The starting design is a nanobody modelled against an HMA domain-containing protein from an Alphaproteobacteria bacterium. It sits against a helix of the target and the loops nearby, using all three CDRs and part of its framework. All structures and binding effects here come from computation, not from experiments.

Target: MSVGTAASALDKTLVTAATQENKTLSFAIENMTCALCPITVRKAMEQVSGVEEVKVDFEAKTATVIFDPKRATPEAIAAASTNAGYPAQVIGKN

Starting nanobody: QVQLVESGGGVVQAGGSLRLSCAASGSGVRIYGMAWYRQAPGNVRRLVAAINAASGRTNYEDSVRGRFTISRDNAENTVSLQMNSLKPEDTAIYYCNVAYYDLSTEDYELSWGQGTQVTVSS

Structure prediction before any mutation:
């Protein structure tokens, strides 16, 4: 559970609802050879509970995912793409 | 909103041929591309072949290149997969997939067929 502990963020602003602390990770995506492939990857990753946003870069062969770490794991997100036919590996980051 | 009807699966001996067909229907959509995936027992689903609706460009998994041909009919609402020189390892459930732009939601969506079994006996 993350209530945004705004170490630097201000409670006086518009943080009036529950704030989740999302993480952003990028994944290297294999087999992404077709024009339809990025759509399949995005929709598969979006189905993972806790995923907020998926941006797929076809030319870089990556997916960048914003997710709630209390509800989703990098492993589950990678597995969703892998099970849709696009093996995925975390390429790391913050 | 795109509905898919698959046909053409069955049992065939190695070296034989089958033709799969998938008819897409729906309104308020613009078809972006069509594809065939397959899933063998104990394995994840994998792309077999894809065709872009606008350009007609095709893509194939390496293991089927030269043996399988994906095509669309003149009406562009039916995609077919001609499968020649079939091998036992081609045994799988084959799924039609359509990627389309939904005009009402203004986003890309997917439809999947229910799958058709292809069994290649040795």
């Amino acid at each position: 559970m993350s209530v945004g502990t705004a170490a630097s963020a201000l409670d006086k602003t518009l943080v009036t609802a529950a704030t989740q602390e999302n993480k952003t990770l990028s994944f290297a995506i294999e087999n992404m050879t077709c024009a339809l492939c990025p759509i399949t990857v995005r929709k598969a990753m979006e189905q993972v509970s806790g995923v907020e946003e998926v941006k797929v870069d076809f030319e870089a062969k990556t997916a960048t995912v914003i997710f709630d770490p209390k509800r989703a794991t990098p492993e589950a997100i990678a597995a969703a793409s892998t099970n849709a036919g696009y093996p995925a590996q975390v390429i790391g980051k913050n | 909103q795109v509905q898919l009807v698959e046909s053409g699966g069955g049992v065939v001996q190695a070296g034989g041929s089958l033709r799969l067909s998938c008819a897409a229907s729906g309104s308020g959509v613009r078809i972006y591309g069509m594809a065939w995936y397959r899933q063998a027992p104990g394995n994840v689903r994998r792309l077999v072949a894809a065709i872009n609706a606008a350009s007609g460009r095709t893509n194939y998994e390496d293991s089927v290149r030269g043996r399988f041909t994906i095509s669309r009919d003149n009406a562009e609402n039916t995609v077919s997969l001609q499968m020649n020189s079939l091998k036992p390892e081609d045994t799988a459930i084959y799924y039609c997939n359509v990627a389309y732009y939904d005009l009402s939601t203004e986003d890309y969506e997917l439809s999947w067929g229910q799958g058709t079994q292809v069994t290649v006996s040795s």

Numbering is sequential along each chain, with no antibody scheme. The binder's Y32, A99, Y108 and L110 gather around target I39, while D107 and E109 form salt bridges with target R42 and K43. Binder L47, A50 and N59 meet target C34, and framework residues Y37 and R45 reach the target's G85–Y86 loop. Every mutation below is in the binder, and each variant is compared with its parent, the best design so far.

With G33R and D107L, predicted binding is much weaker. No reliable pose emerges, so explanations are tentative. Leucine cannot keep the salt bridge to target R42, and arginine may crowd a spot where glycine only grazed target L36.

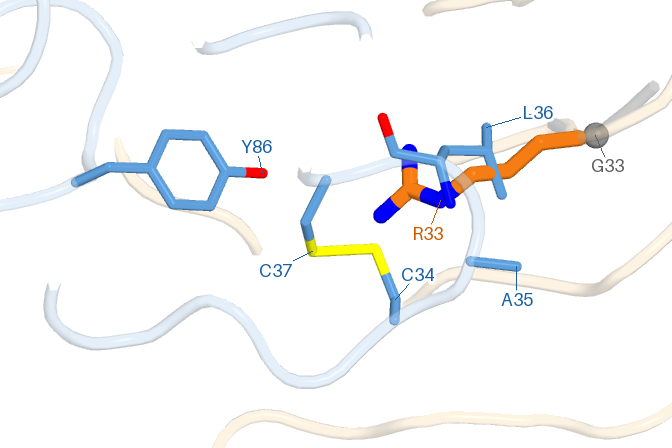
G33R on the parent's pose near target C34, A35 and L36, with the old side chain gray, the new one orange and target residues blue. Only one of the repeated predictions is pictured each time, with dashes for its possible hydrogen bonds; the description keeps to bonds found in a majority of the models.

Y32L with N59F is predicted to destabilize the complex greatly. The model cannot place this variant with confidence. Leucine may cover target A35, L36 and I39 less well than tyrosine, and phenylalanine cannot make asparagine's hydrogen bond to the target T33 backbone.

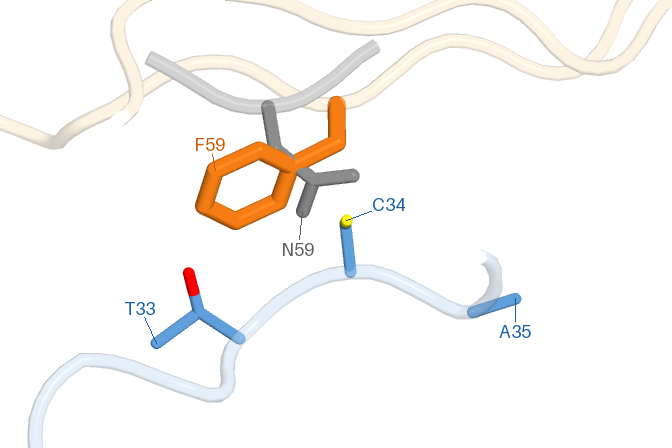
N59F beside target T33, C34 and A35.

D107E and E109R make the nanobody far less likely to bind, by the model. Again the pose is uncertain. The first mutation keeps its charge, but the second turns target K43's salt-bridge partner positive, which probably causes repulsion.

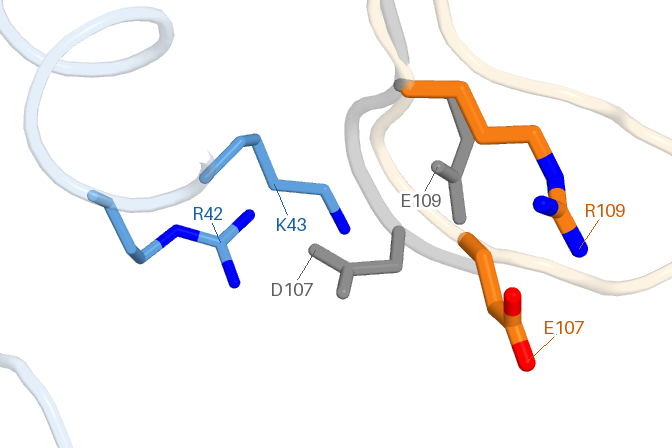
D107E and E109R on the parent's pose, with target R42 and K43.

For M34V with L110N, predicted binding is weaker. The nanobody adopts a different pose, with V34 making no consistent contact and N110 hydrogen-bonding to the backbone of target I91 and K93. Losing leucine's nonpolar contact with target I39, T40 and K43 may have loosened the original arrangement.

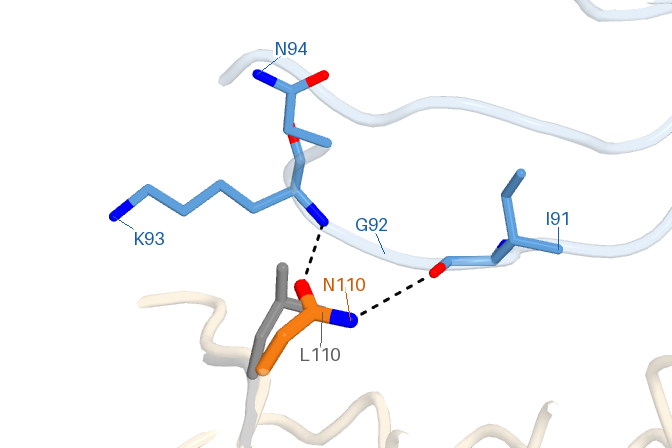
L110N near target I91, G92 and K93, with the parent laid onto the variant's pose.

The pair Y32I and N59L is predicted to destabilize the complex severely. No dependable pose is found. As before, the aromatic ring at 32 and the hydrogen bond from 59 go together, so their contributions cannot be separated.

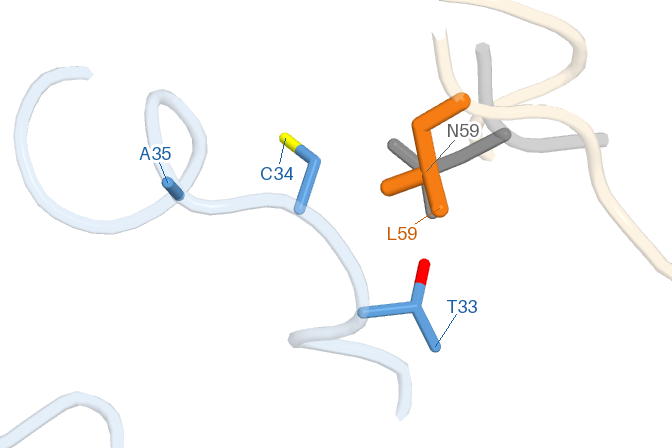
N59L beside target T33, C34 and A35.

I51A with N52E gives stronger predicted binding. Position 51 only brushes target L36 either way, whereas E52 rests against target A35, which asparagine hardly reached. The longer side chain may explain the gain, though neither mutation is tested alone. This variant becomes the parent.

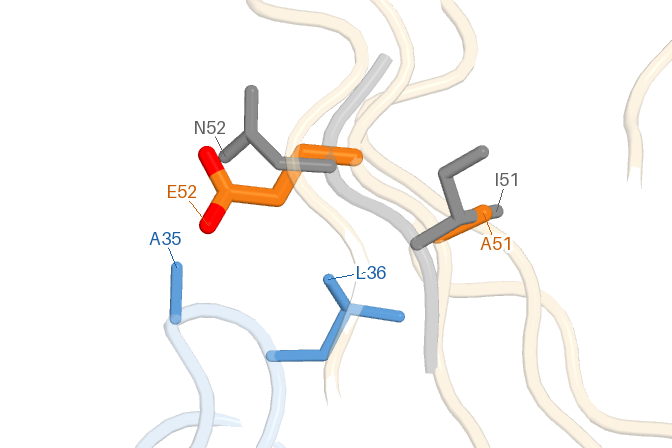
N52E and I51A near target A35 and L36.

Y108E and L110V are together predicted to stabilize the complex. E108 keeps tyrosine's contact with target I39, adds a salt bridge to R42 and hydrogen-bonds to K43 through backbone. The smaller V110 still touches target I39, T40 and K43. Another acid facing this basic patch plausibly outweighs the losses, which include Y37's hydrogen bond to target T40. Both mutations are carried forward.

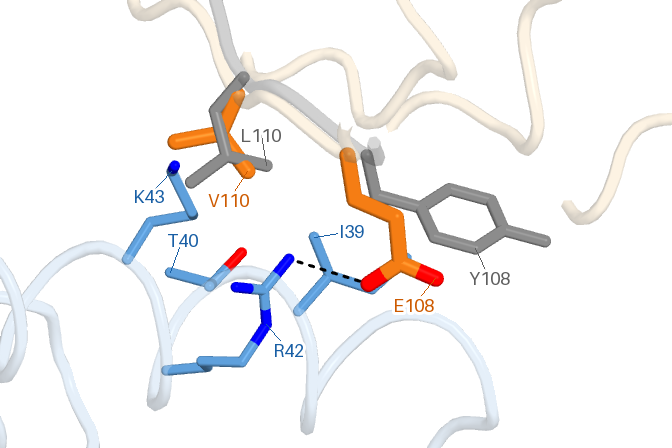
L110V and Y108E against target I39, T40, R42 and K43.

By the model, E108F with E109R is much less likely to bind. It has no trustworthy pose. Both acids that paired with target R42 and K43 from these positions are gone, and the added positive charge probably compounds the loss.

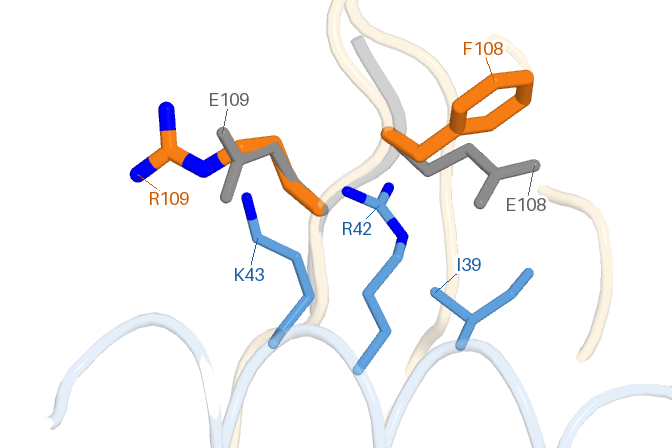
E108F and E109R on the parent's pose, with target I39, R42 and K43.

Predicted binding weakens with A50G and D107V. Glycine loses alanine's contact with target C34, and valine gives up the salt bridges that D107 now makes to both R42 and K43. Removing the aspartate also removes a close approach to the like-charged target E46, but that apparently does not compensate.

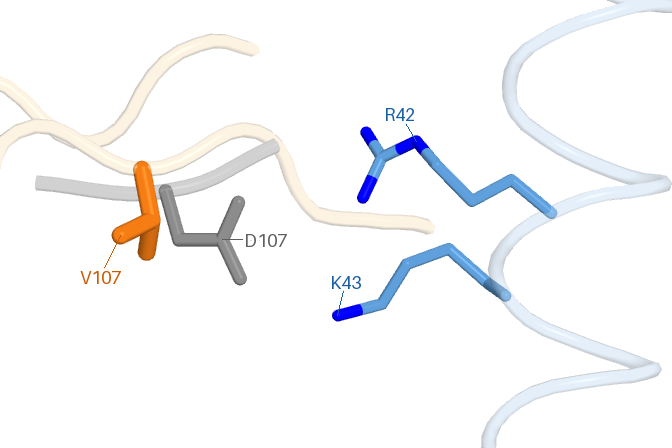
D107V near target R42 and K43.

N59H with N97Y is more likely to bind, by the model. H59 hydrogen-bonds to target T33 and lies against T33 and C34. Where N97 scarcely reached target T40, Y97 contacts L36 and T40 and hydrogen-bonds to T40 and the L36 backbone. Tyrosine seems to fill unused space with both a ring and a polar tip. Binder Y37 also regains its bond to target T40, and this variant is the new parent.

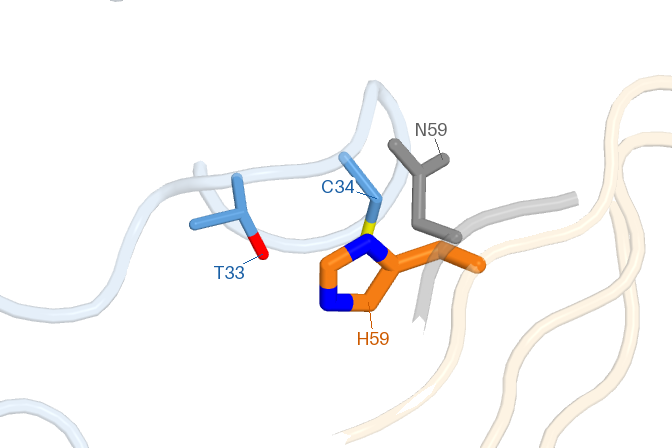
N59H beside target T33 and C34.

A50I and E52V are predicted to destabilize the complex. I50 gains contact with target C34 and L36, but V52 loses glutamate's hold on A35, including a hydrogen bond to its backbone. Binder H59, Y97 and A99 each lose a contact too, so the extra bulk may disturb its neighbours.

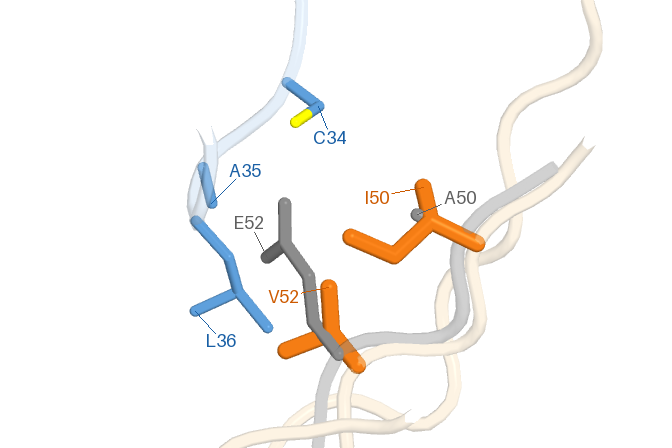
A50I and E52V near target C34, A35 and L36.

G33T with E108Q makes predicted binding far weaker. Glutamine keeps the contacts with target I39 and K43 but, being neutral, loses the R42 salt bridge. The new threonine hardly touches the target, yet binder Y32, V44 and R45 lose contacts, hinting at a shift in how the nanobody sits.

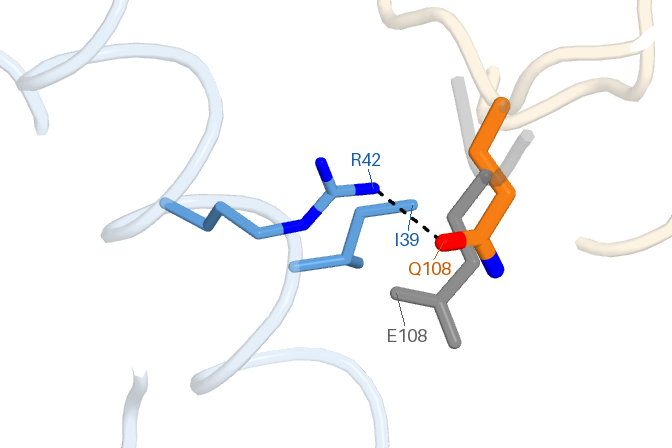
E108Q beside target I39 and R42.

The combination of G33N and D107T is predicted to destabilize the complex strongly. N33 gains contact with target L36, but T107 makes neither of aspartate's salt bridges. Binder E52 and Y97 also lose their hydrogen bonds to the target backbone, perhaps because a side chain at 33 displaces them.

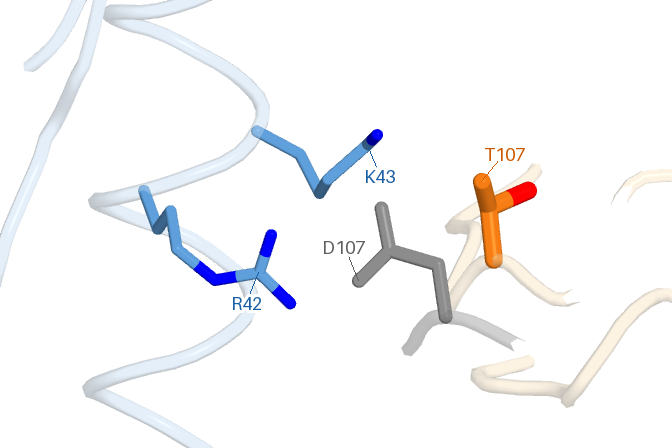
D107T near target R42 and K43.

G33S with H59Y is far less likely to bind, by the model. Local contacts explain little: serine only skims target L36, and tyrosine keeps a hydrogen bond to T33 and contact with C34. Elsewhere, binder R45 and E52 lose hydrogen bonds. Every replacement of G33 so far has fared badly, suggesting that even a small side chain is unwelcome, although each came with another mutation.

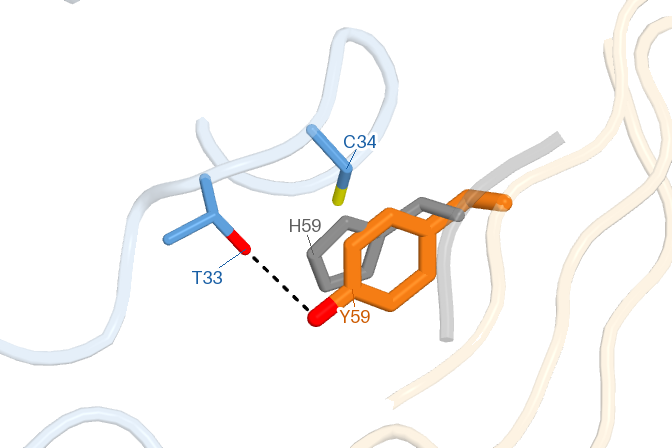
H59Y beside target T33 and C34.

With A50W and E52L, predicted binding falls sharply. W50 meets target C34 while binder H59 loses contact with it, suggesting competition for space. L52 touches target A35 and L36 but cannot make glutamate's hydrogen bond, so added nonpolar contact does not appear to be enough here.

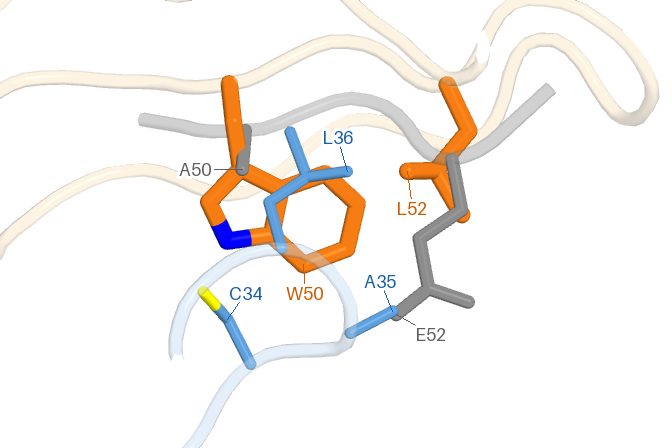
E52L and A50W near target C34, A35 and L36.

H59N with E109D leaves predicted binding about the same, and the parent is kept. N59 retains contact with target C34 but not T33. D109 preserves the salt bridge to target K43, though D107 loses its own. Unless the effects cancel, this suggests that either acid serves at 109 and that Y97 supplied much of the earlier gain.

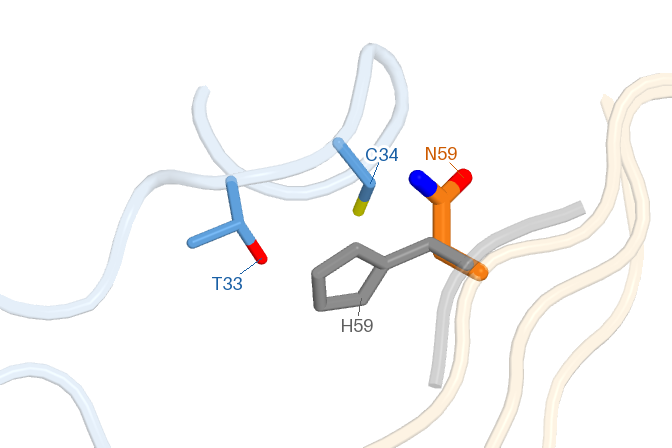
H59N beside target T33 and C34.

G33I and V110E are predicted to destabilize the complex greatly. The pose is too uncertain to read contacts from. Isoleucine may crowd position 33, while glutamate puts a charge where valine lay against target I39 and K43.

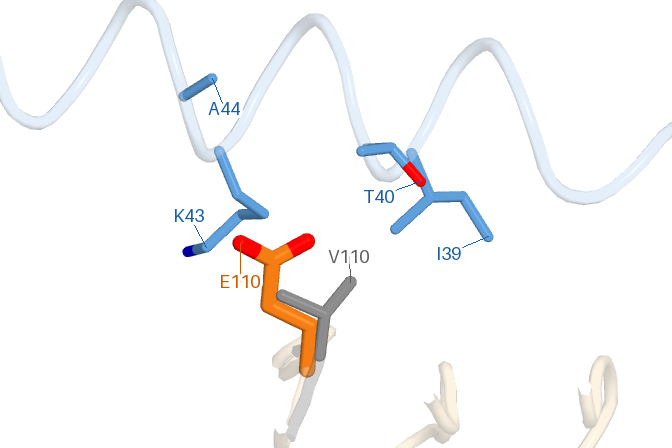
V110E on the parent's pose, with target I39, T40 and K43.

H59R with V110Y gives much weaker predicted binding. Arginine keeps contact with target C34 but loses T33. Tyrosine touches target T40 and K43 but misses I39, and binder W112 loses T40, so the ring may be too large for this spot.

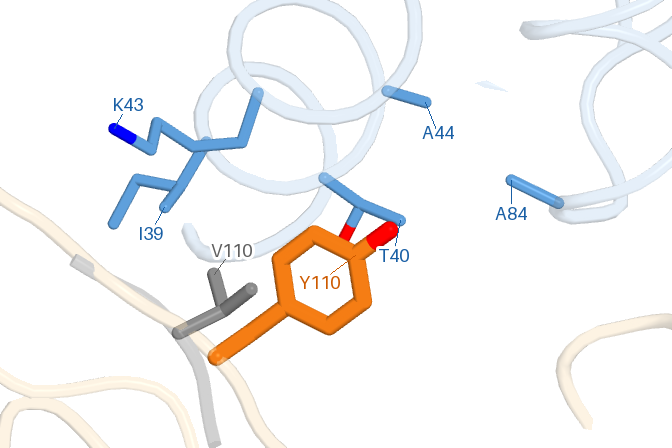
V110Y near target I39, T40 and K43.

The best design overall carries I51A, N52E, N59H, N97Y, Y108E and L110V. Its predicted binding is much stronger than that of the starting design, and its interface is modelled with confidence.

Final nanobody: QVQLVESGGGVVQAGGSLRLSCAASGSGVRIYGMAWYRQAPGNVRRLVAAAEAASGRTHYEDSVRGRFTISRDNAENTVSLQMNSLKPEDTAIYYCYVAYYDLSTEDEEVSWGQGTQVTVSS

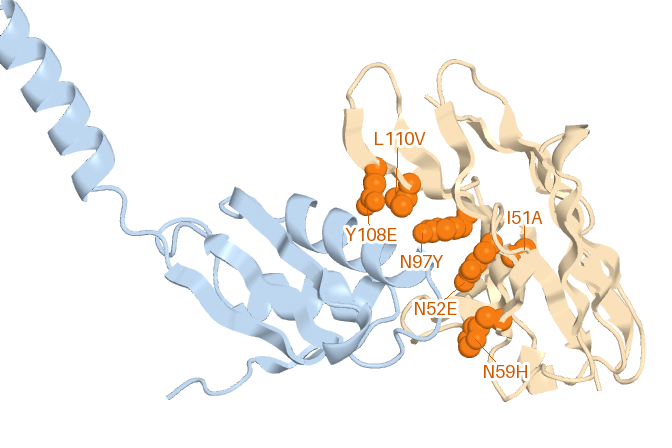
The final complex, with the target pale blue, the binder pale orange and the side chains that differ from the start as orange spheres.

Because mutations always came in pairs, the preferences at single positions are inferences. The predictions favor acids at binder positions 107, 108 and 109, facing target R42 and K43, and a medium-sized nonpolar residue such as valine or leucine at 110, against I39. They favor tyrosine at 97 to cover and hydrogen-bond to target L36 and T40, glutamate at 52 to reach A35, and histidine or asparagine at 59 beside C34. Binder Y32 stays against target I39, and framework Y37 and R45 hold the G85–Y86 loop, though those two are never varied. The predictions argue against neutralizing or reversing the acidic patch, replacing G33, moving away from alanine at 50, putting purely nonpolar side chains at 52 or 59, and placing a polar, charged or bulky residue at 110.